# Nanobody design review: phosphoribosyl-ATP pyrophosphatase

The target is phosphoribosyl-ATP pyrophosphatase, a histidine biosynthesis enzyme, from Burkholderia pseudomallei.

Target sequence: MTQSTTEDTLLRLAAVIDSRKGGDPEQSYVSRLFHKGDDAILKKIGEEATEVVLAAKDVRQGGAPSALVGEVADLWFHCLVALSHFDLSPADVIAELERREGMSGIEEKALRKRREREENGG

Starting nanobody (VHH): QVQLQESGGGLVQAGGSLRLSCTTSGFLLDLFVFSWFRQAPGEEREFVGRISWVLGSIRYADSVKGRFTISRDNAKNTFYLQMNSLKTEDTAVYYCAARELGRKPDYWGQGTQVTVSS

This is the structural model for those sequences.
């Protein structure tokens, strides 16, 4: 339930973001980003990534950990906007991460089996 | 631009109830998080509760759980803080705040005074 709820939350947010494509830039920040184009969206990602770094350093100096969570949330939000702009979703990112885990394991197992054959045949 | 206006504050006896309103101006608000805060004289501003449109979550501070309820009326662009079983320690200026997801500036109302007399 908790894992499903968390993934559902990201997918719901992505869907609302998608719905802002072609919307009124005066009525929605996300519609304004889409109207300005991909360079504006990508600039926000760079800015928020920098804010994450600054917030993390602040936590080390006694700053509020909740500030770091806030900056990461802002970064994730703009990454969702970028994915939507290119007709992708957070599901695509999760699928890629899952592929990397499976591919690495399969490749390692296949390489080990090949080594075993070469040693025994030799 | 988003504008927030609180109303419904006043003087009430302990054990009584008040309903605060926060009226918002007409933007697409479903990517906003709305919060109530309060500040008693000489104290830090205290979180009271929060509602997120898109995330569907409502959260309350432990000090008000079971006594305060946040709700909304989309037709009126208004969200509410229903305060029941009021105590003298609930006396404070209550602020409505809003934050658009993905942006830094919070929008704040000017506050409404709630005074709970014994």
């Amino acid at each position: 339930m908790t894992q499903s709820t968390t993934e559902d939350t990201l997918l719901r947010l992505a869907a609302v973001i998608d719905s802002r494509k072609g919307g009124d830039p005066e009525q929605s920040y996300v519609s304004r980003l889409f109207h300005k184009g991909d360079d504006a969206i990508l600039k926000k990602i760079g800015e928020e990534a920098t804010e994450v770094v600054l917030a993390a350093k602040d936590v080390r100096q006694g700053g509020a950990p909740s500030a770091l969570v806030g900056e990461v949330a802002d970064l994730w939000f703009h990454c969702l906007v970028a994915l939507s702009h290119f007709d992708l979703s957070p599901a695509d990112v999760i699928a890629e991460l899952e592929r990397r885990e499976g591919m690495s394991g399969i490749e390692e197992k296949a390489l080990r089996k090949r080594r075993e054959r070469e040693e025994n045949g030799g | 631009q988003v504008q927030l206006q609180e109303s419904g504050g006043g003087l009430v006896q302990a054990g009584g109830s008040l309903r605060l309103s926060c009226t918002t101006s007409g933007f697409l608000l479903d990517l906003f998080v709305f919060s109530w805060f309060r500040q008693a004289p000489g104290e830090e501003r205290e979180f009271v509760g929060r509602i997120s449109w898109v995330l569907g979550s409502i959260r309350y501070a432990d000090s008000v759980k079971g006594r305060f309820t946040i709700s909304r009326d989309n037709a009126k662009n208004t969200f509410y803080l229903q305060m029941n079983s009021l105590k003298t320690e609930d006396t404070a200026v209550y602020y409505c705040a809003a934050r658009e997801l993905g942006r830094k500036p919070d929008y704040w109302g000017q506050g409404t005074q709630v005074t709970v007399s014994s």

The target's site includes a helical stretch bearing T9, R12, L13, V16, I17 and R20, a loop from E26 to S28, and then helical Y29, V30 and R32. Further helical positions supply the acids E48, E71 and D74, along with F77 and H78.

Residues are numbered sequentially along each chain, without an antibody scheme. Each round makes one or more swaps in the incumbent, the best binder so far. All structures, and all verdicts on whether binding rises, falls or holds, come from computation rather than measurement.

## CDR3 and the surface around target Y29 and D74

Round 1 makes the swap D106I, and predicted binding is improved. Neither side chain keeps a steady contact with the target, so the contacts do not explain the gain. I106 is carried forward.

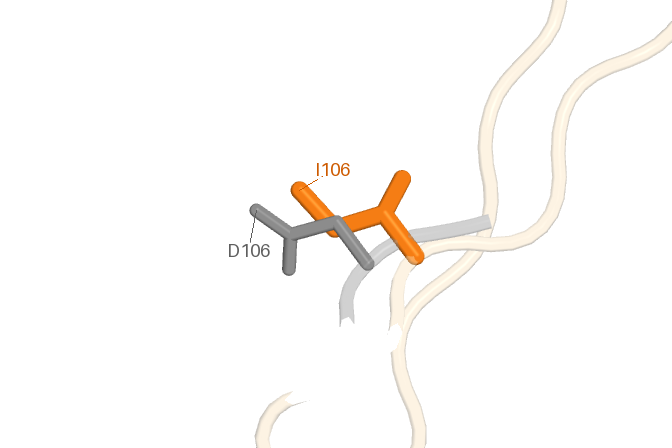
D106I, with the old side chain gray and the new one orange; target residues, blue in other close-ups, are too distant to be drawn. Throughout, dashed lines are the polar contacts of just the one model drawn; the discussion ignores those that don't recur across predictions.

Round 2 tries K104N, which comes out behind in the prediction. The binder's lysine forms salt bridges with target E48, E71 and D74, whereas asparagine only grazes D74. A short, neutral amide probably lacks both the reach and the charge for this acidic cluster. K104 stays.

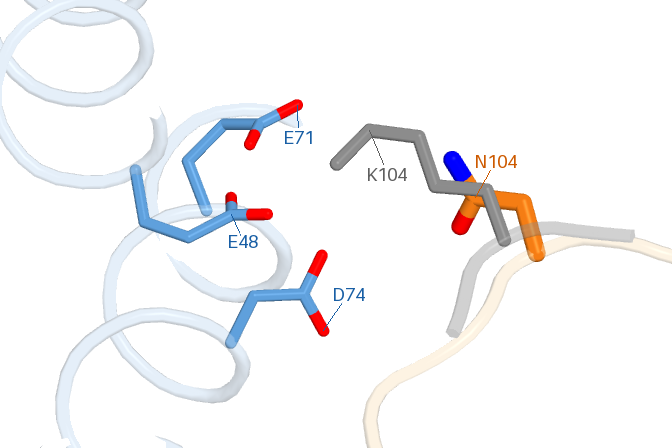
K104N beside target E48, E71 and D74.

Round 3 introduces G102D, and predicted binding is much weaker. The glycine lightly brushes target Y29, D74, F77 and H78, while the variant cannot be placed reliably. Aspartate may crowd this spot and bring negative charge close to D74. The incumbent stands.

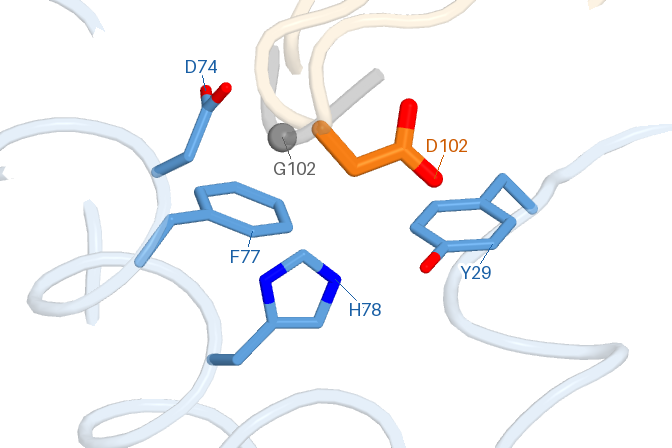
G102D laid onto the earlier design's pose, with target Y29, D74, F77 and H78.

Round 4 combines L28W, G102S and R103V and is predicted to be strongly deleterious. In the incumbent, binder L28 rests against target R20, and binder R103 against target Y29. The new contacts are uncertain. Losing the glycine is a plausible cause, but the other swaps could contribute, and none is kept.

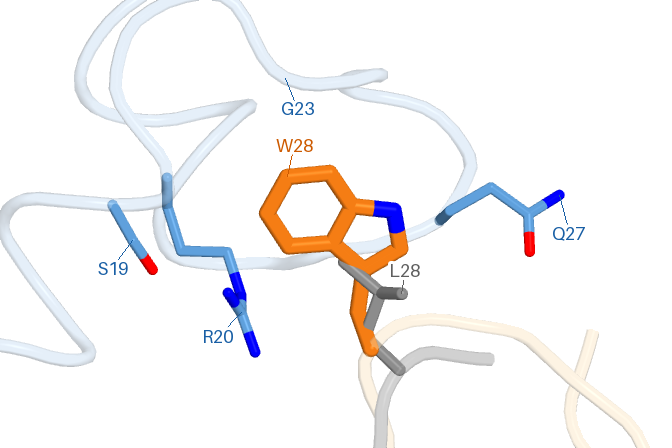
L28W with target S19, R20, G23 and Q27.

In round 5, E100I reduces predicted binding. The glutamate lies against target Y29 and hydrogen bonds to its backbone; isoleucine holds no lasting contact. CDR1 also shifts: binder F27 gains packing with target E26 and S28, and binder L29 gains a backbone hydrogen bond to target R20, while binder L28 loses its packing there. These gains apparently cannot replace a polar anchor, and E100 remains.

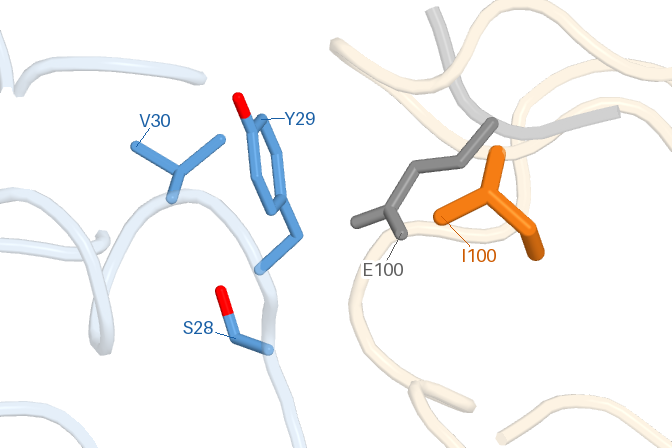
E100I near target S28, Y29 and V30.

Round 6 brings L28T, E100P and G102V together and comes out behind in the prediction. No dependable pose emerges. Proline cannot reproduce the glutamate's hydrogen bond to target Y29, valine adds bulk in place of glycine, and threonine offers target R20 less nonpolar surface. Any of these might matter, and the set is dropped.

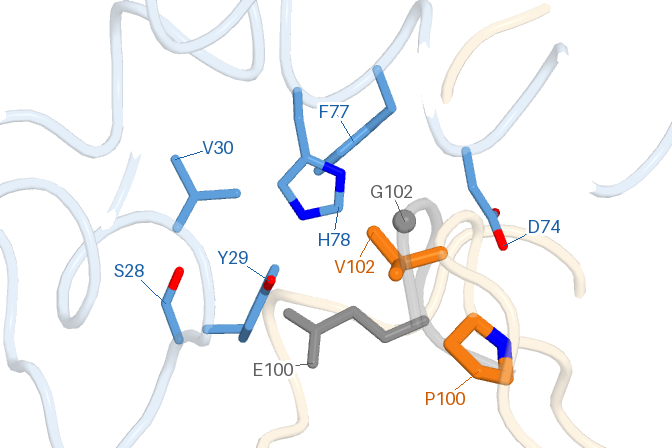
G102V and E100P among target S28, Y29, V30, D74, F77 and H78.

Round 7 pairs L101D with R103L, and predicted binding is greatly reduced. Binder L101 ordinarily packs against target F77, and binder R103 against target Y29, but the variant's placement is unresolved. A carboxylate is likely a poor partner for a phenyl ring, although the pair does not isolate that effect. Neither swap is retained.

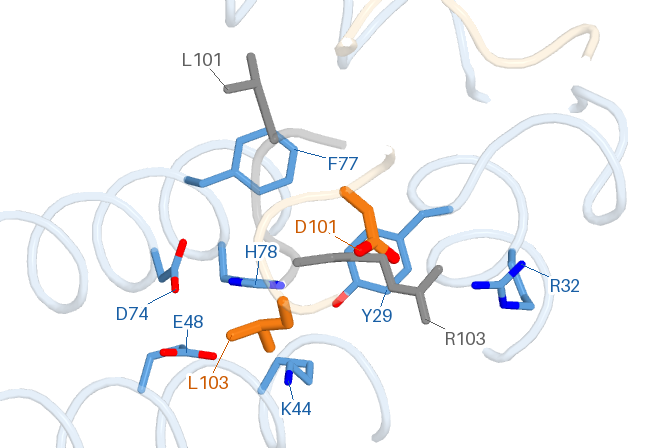
R103L and L101D laid onto the earlier design's pose, with target residues including Y29, R32 and F77.

With V54A, R103D and K104R in round 8, predicted binding is weaker. The new geometry is too uncertain to read. Alanine could lose the valine's hydrophobic packing with target L13 and V16, while arginine keeps the lysine's charge but may fit the target's acids differently. With R103D also present, the cause stays open, and the incumbent holds.

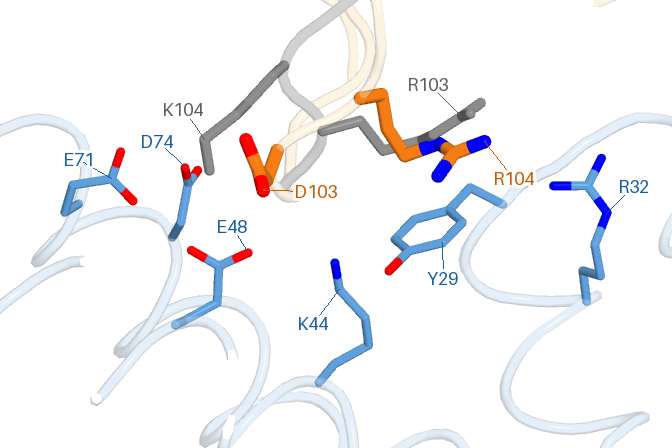
R103D and K104R with target Y29, R32, K44, E48, E71 and D74.

## CDR1 and its neighbouring loops, from target R12 to F77

Round 9 tests F27N, which is predicted to be neutral. The phenylalanine packs against target Q27, which asparagine scarcely reaches. Meanwhile binder L28 gains packing with Q27 and a backbone hydrogen bond to target R20, perhaps compensating. The ring seems dispensable, but the incumbent keeps F27.

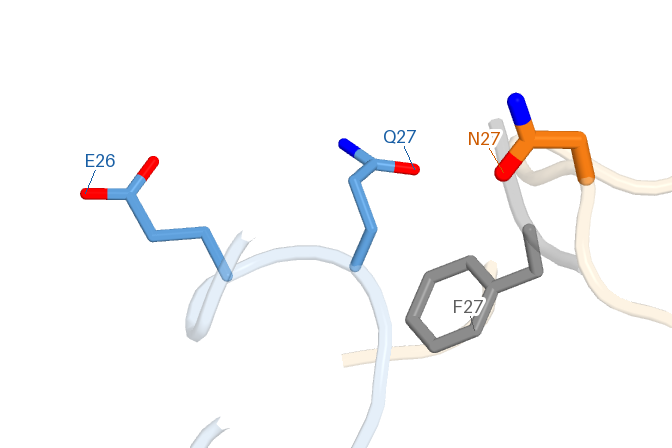
F27N beside target E26 and Q27.

Round 10 joins L28W to R103I, and predicted binding is reduced. The original side chains lie against target R20 and Y29, respectively, and no trustworthy pose shows what their replacements do. Binder G102 is intact here, so changes at these two positions can be costly even with the glycine present. Both are discarded.

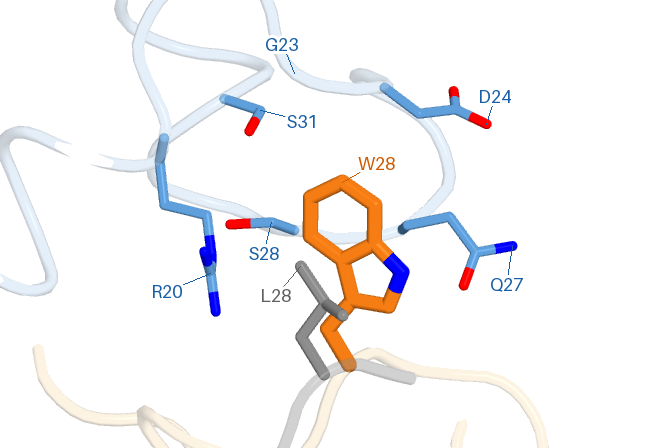
L28W with target R20, G23, D24, Q27, S28 and S31.

Round 11, L31V with G102A, comes out far behind in the prediction. Binder L31 sits against target V16 and V30 in the incumbent; the variant has no clear placement. Valine may fall short of that patch, and even a methyl group may be too much at binder position 102. Neither swap survives.

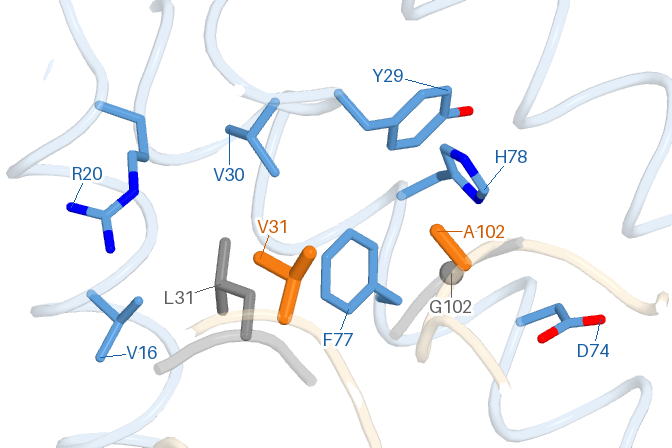
G102A and L31V amid target V16, R20, Y29, V30, D74, F77 and H78.

Round 12 applies L55W, L101G and R103E, and predicted binding is much weaker. In the incumbent, these positions supply a backbone hydrogen bond to target R12 and packing with target F77 and Y29. The new contacts cannot be assigned. As in round 7, removing the leucine that meets F77 is a suspect, though never tested alone. The set is rejected.

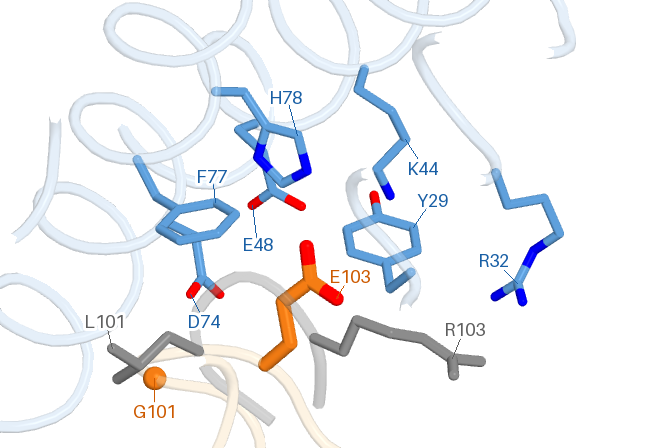
R103E and L101G laid onto the earlier design's pose, with target residues including Y29, R32 and F77.

Round 13 makes D30E, E100D and R103S, together predicted to be strongly deleterious. Beforehand, binder D30 forms a salt bridge with target R20, and binder E100 reaches the backbone of target Y29; afterward, the pose is uncertain. Both acids keep their charge, so length may matter, although R103S could also be responsible. Nothing is carried forward.

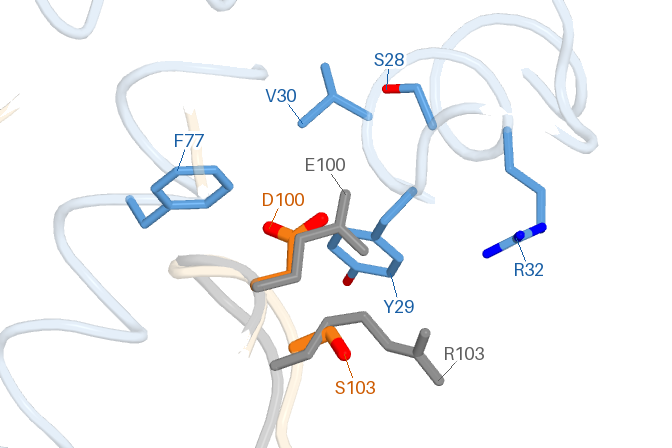
R103S and E100D near target S28, Y29, V30, R32 and F77.

Round 14 tries L31F alone, and predicted binding is weaker. Phenylalanine retains the leucine's contacts with target V16 and V30 and adds target I17, R20 and F77. Touching more of the target need not mean fitting better: the rigid ring may strain the packing, though the contacts alone do not explain the loss. L31 stays.

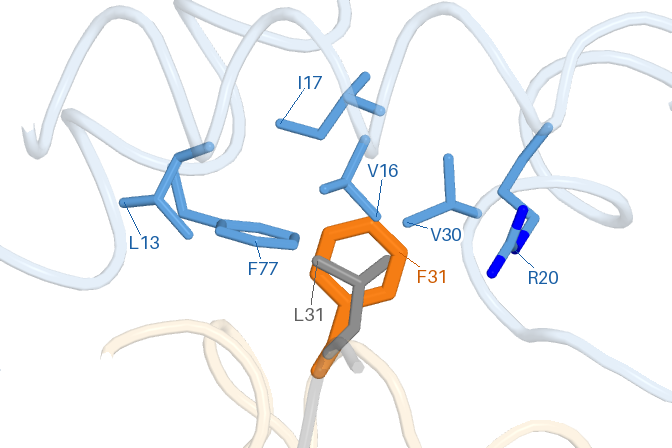
L31F with target L13, V16, I17, R20, V30 and F77.

In round 15, G102Y sharply reduces predicted binding. The glycine's light contact with target Y29, D74, F77 and H78 gives way to an unresolved pose. Every replacement tried here, small or large, belongs to a losing design, suggesting a need for minimal bulk or for glycine's backbone freedom. G102 remains.

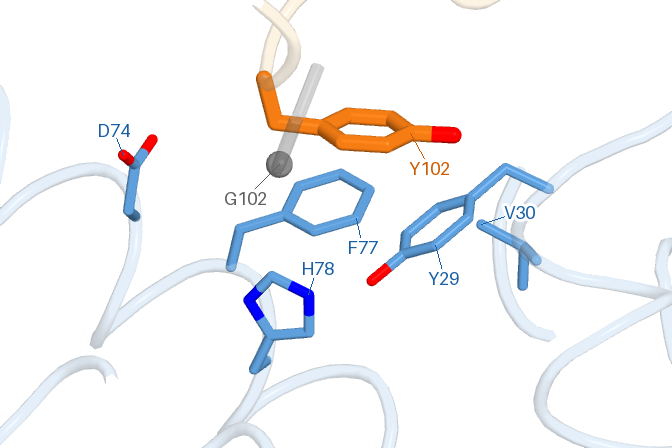
G102Y among target Y29, V30, D74, F77 and H78.

Round 16 combines L28S, L31T and G56E and falls far behind in the prediction. The incumbent's leucines cover target R20, V16 and V30, and its G56 just skims target R12. The variant cannot be positioned with confidence. Small polar side chains plausibly give up the leucines' packing, but the effects are inseparable, and all are dropped.

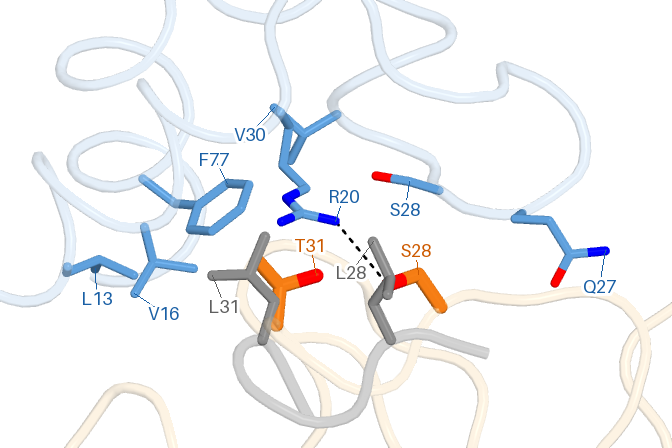
L28S and L31T with target L13, V16, R20, Q27, S28, V30 and F77.

## The binder's loops and target R12, R20 and R32

Round 17 pairs G56R with R103Q and comes out ahead in the prediction. Binder R56 now packs against target R12, despite their like charges. Binder Q103 preserves packing with target Y29 while removing a positive charge near target R32. Added packing, relieved repulsion or both could account for the gain, and both swaps enter the incumbent.

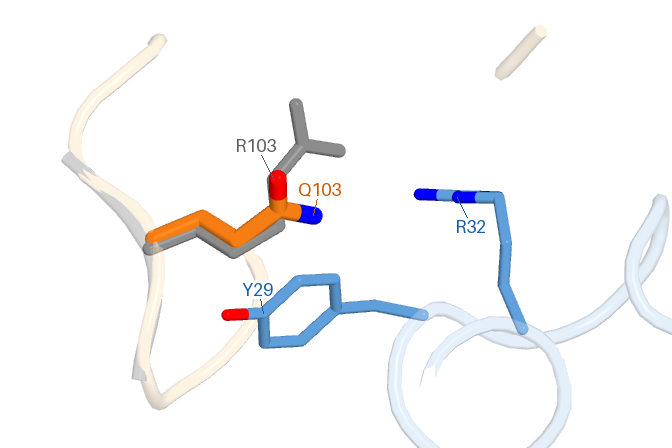
R103Q beside target Y29 and R32.

Round 18 introduces P105E, and predicted binding is essentially unchanged. Neither proline nor glutamate engages the target steadily, which fits a tolerant position. The incumbent keeps P105.

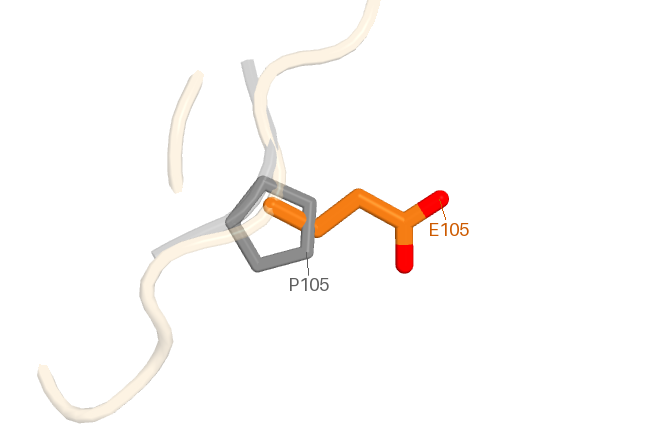
P105E, with no target residue near enough to be drawn.

Round 19 makes L28D, F32S and S52I, and predicted binding is much stronger. Where leucine packed against target R20, binder D28 forms a salt bridge. It keeps the backbone-to-backbone hydrogen bond with target Q27 and adds a hydrogen bond and packing with target S28. Elsewhere, binder E100 gains a salt bridge with target R32, and binder F27 loses its packing with target Q27.

Binder positions 32 and 52 have no steady target contact before or after. Aspartate's fit to an arginine and a serine is therefore the most visible explanation, but the other swaps may help by shaping the loops. All three are kept.

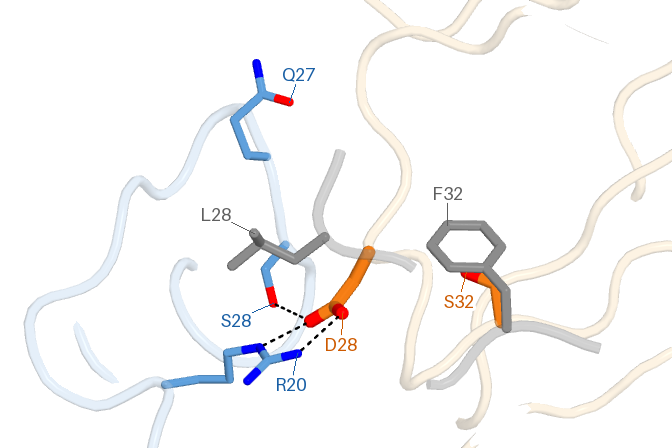
L28D and F32S with target R20, Q27 and S28.

## The whole interface

The round 19 design is the best overall, carrying L28D, F32S, S52I, G56R, R103Q and D106I. It comes out far ahead of the start in the prediction, with a confidently modelled interface.

Final sequence: QVQLQESGGGLVQAGGSLRLSCTTSGFDLDLSVFSWFRQAPGEEREFVGRIIWVLRSIRYADSVKGRFTISRDNAKNTFYLQMNSLKTEDTAVYYCAARELGQKPIYWGQGTQVTVSS

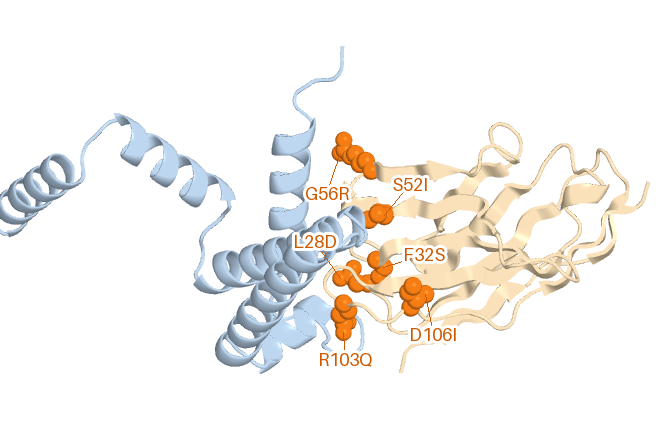
The final complex, with the target pale blue, the binder pale orange and side chains that differ from the start as orange spheres.

In CDR3, the predictions favor lysine at binder position 104 for target E48, E71 and D74, glutamate at 100 for target Y29 and R32, and glycine at 102. Single swaps support each choice. Evidence from combined swaps points to leucine at 101 against target F77 and neutral glutamine at 103 against target Y29.

In CDR1, they favor aspartates at binder positions 28 and 30 around target R20, though neither is tested alone, and leucine at 31 against target V16 and V30. In CDR2, binder V54, L55 and R56 supply packing along the target helix from T9 to V16.

The predictions argue against adding a side chain at binder position 102, replacing the charged anchors at 100 and 104 with neutral residues, or placing an aromatic ring at 31. More tentatively, they discourage tryptophan at 28 and shrinking the leucines at 31 and 101 or making them polar.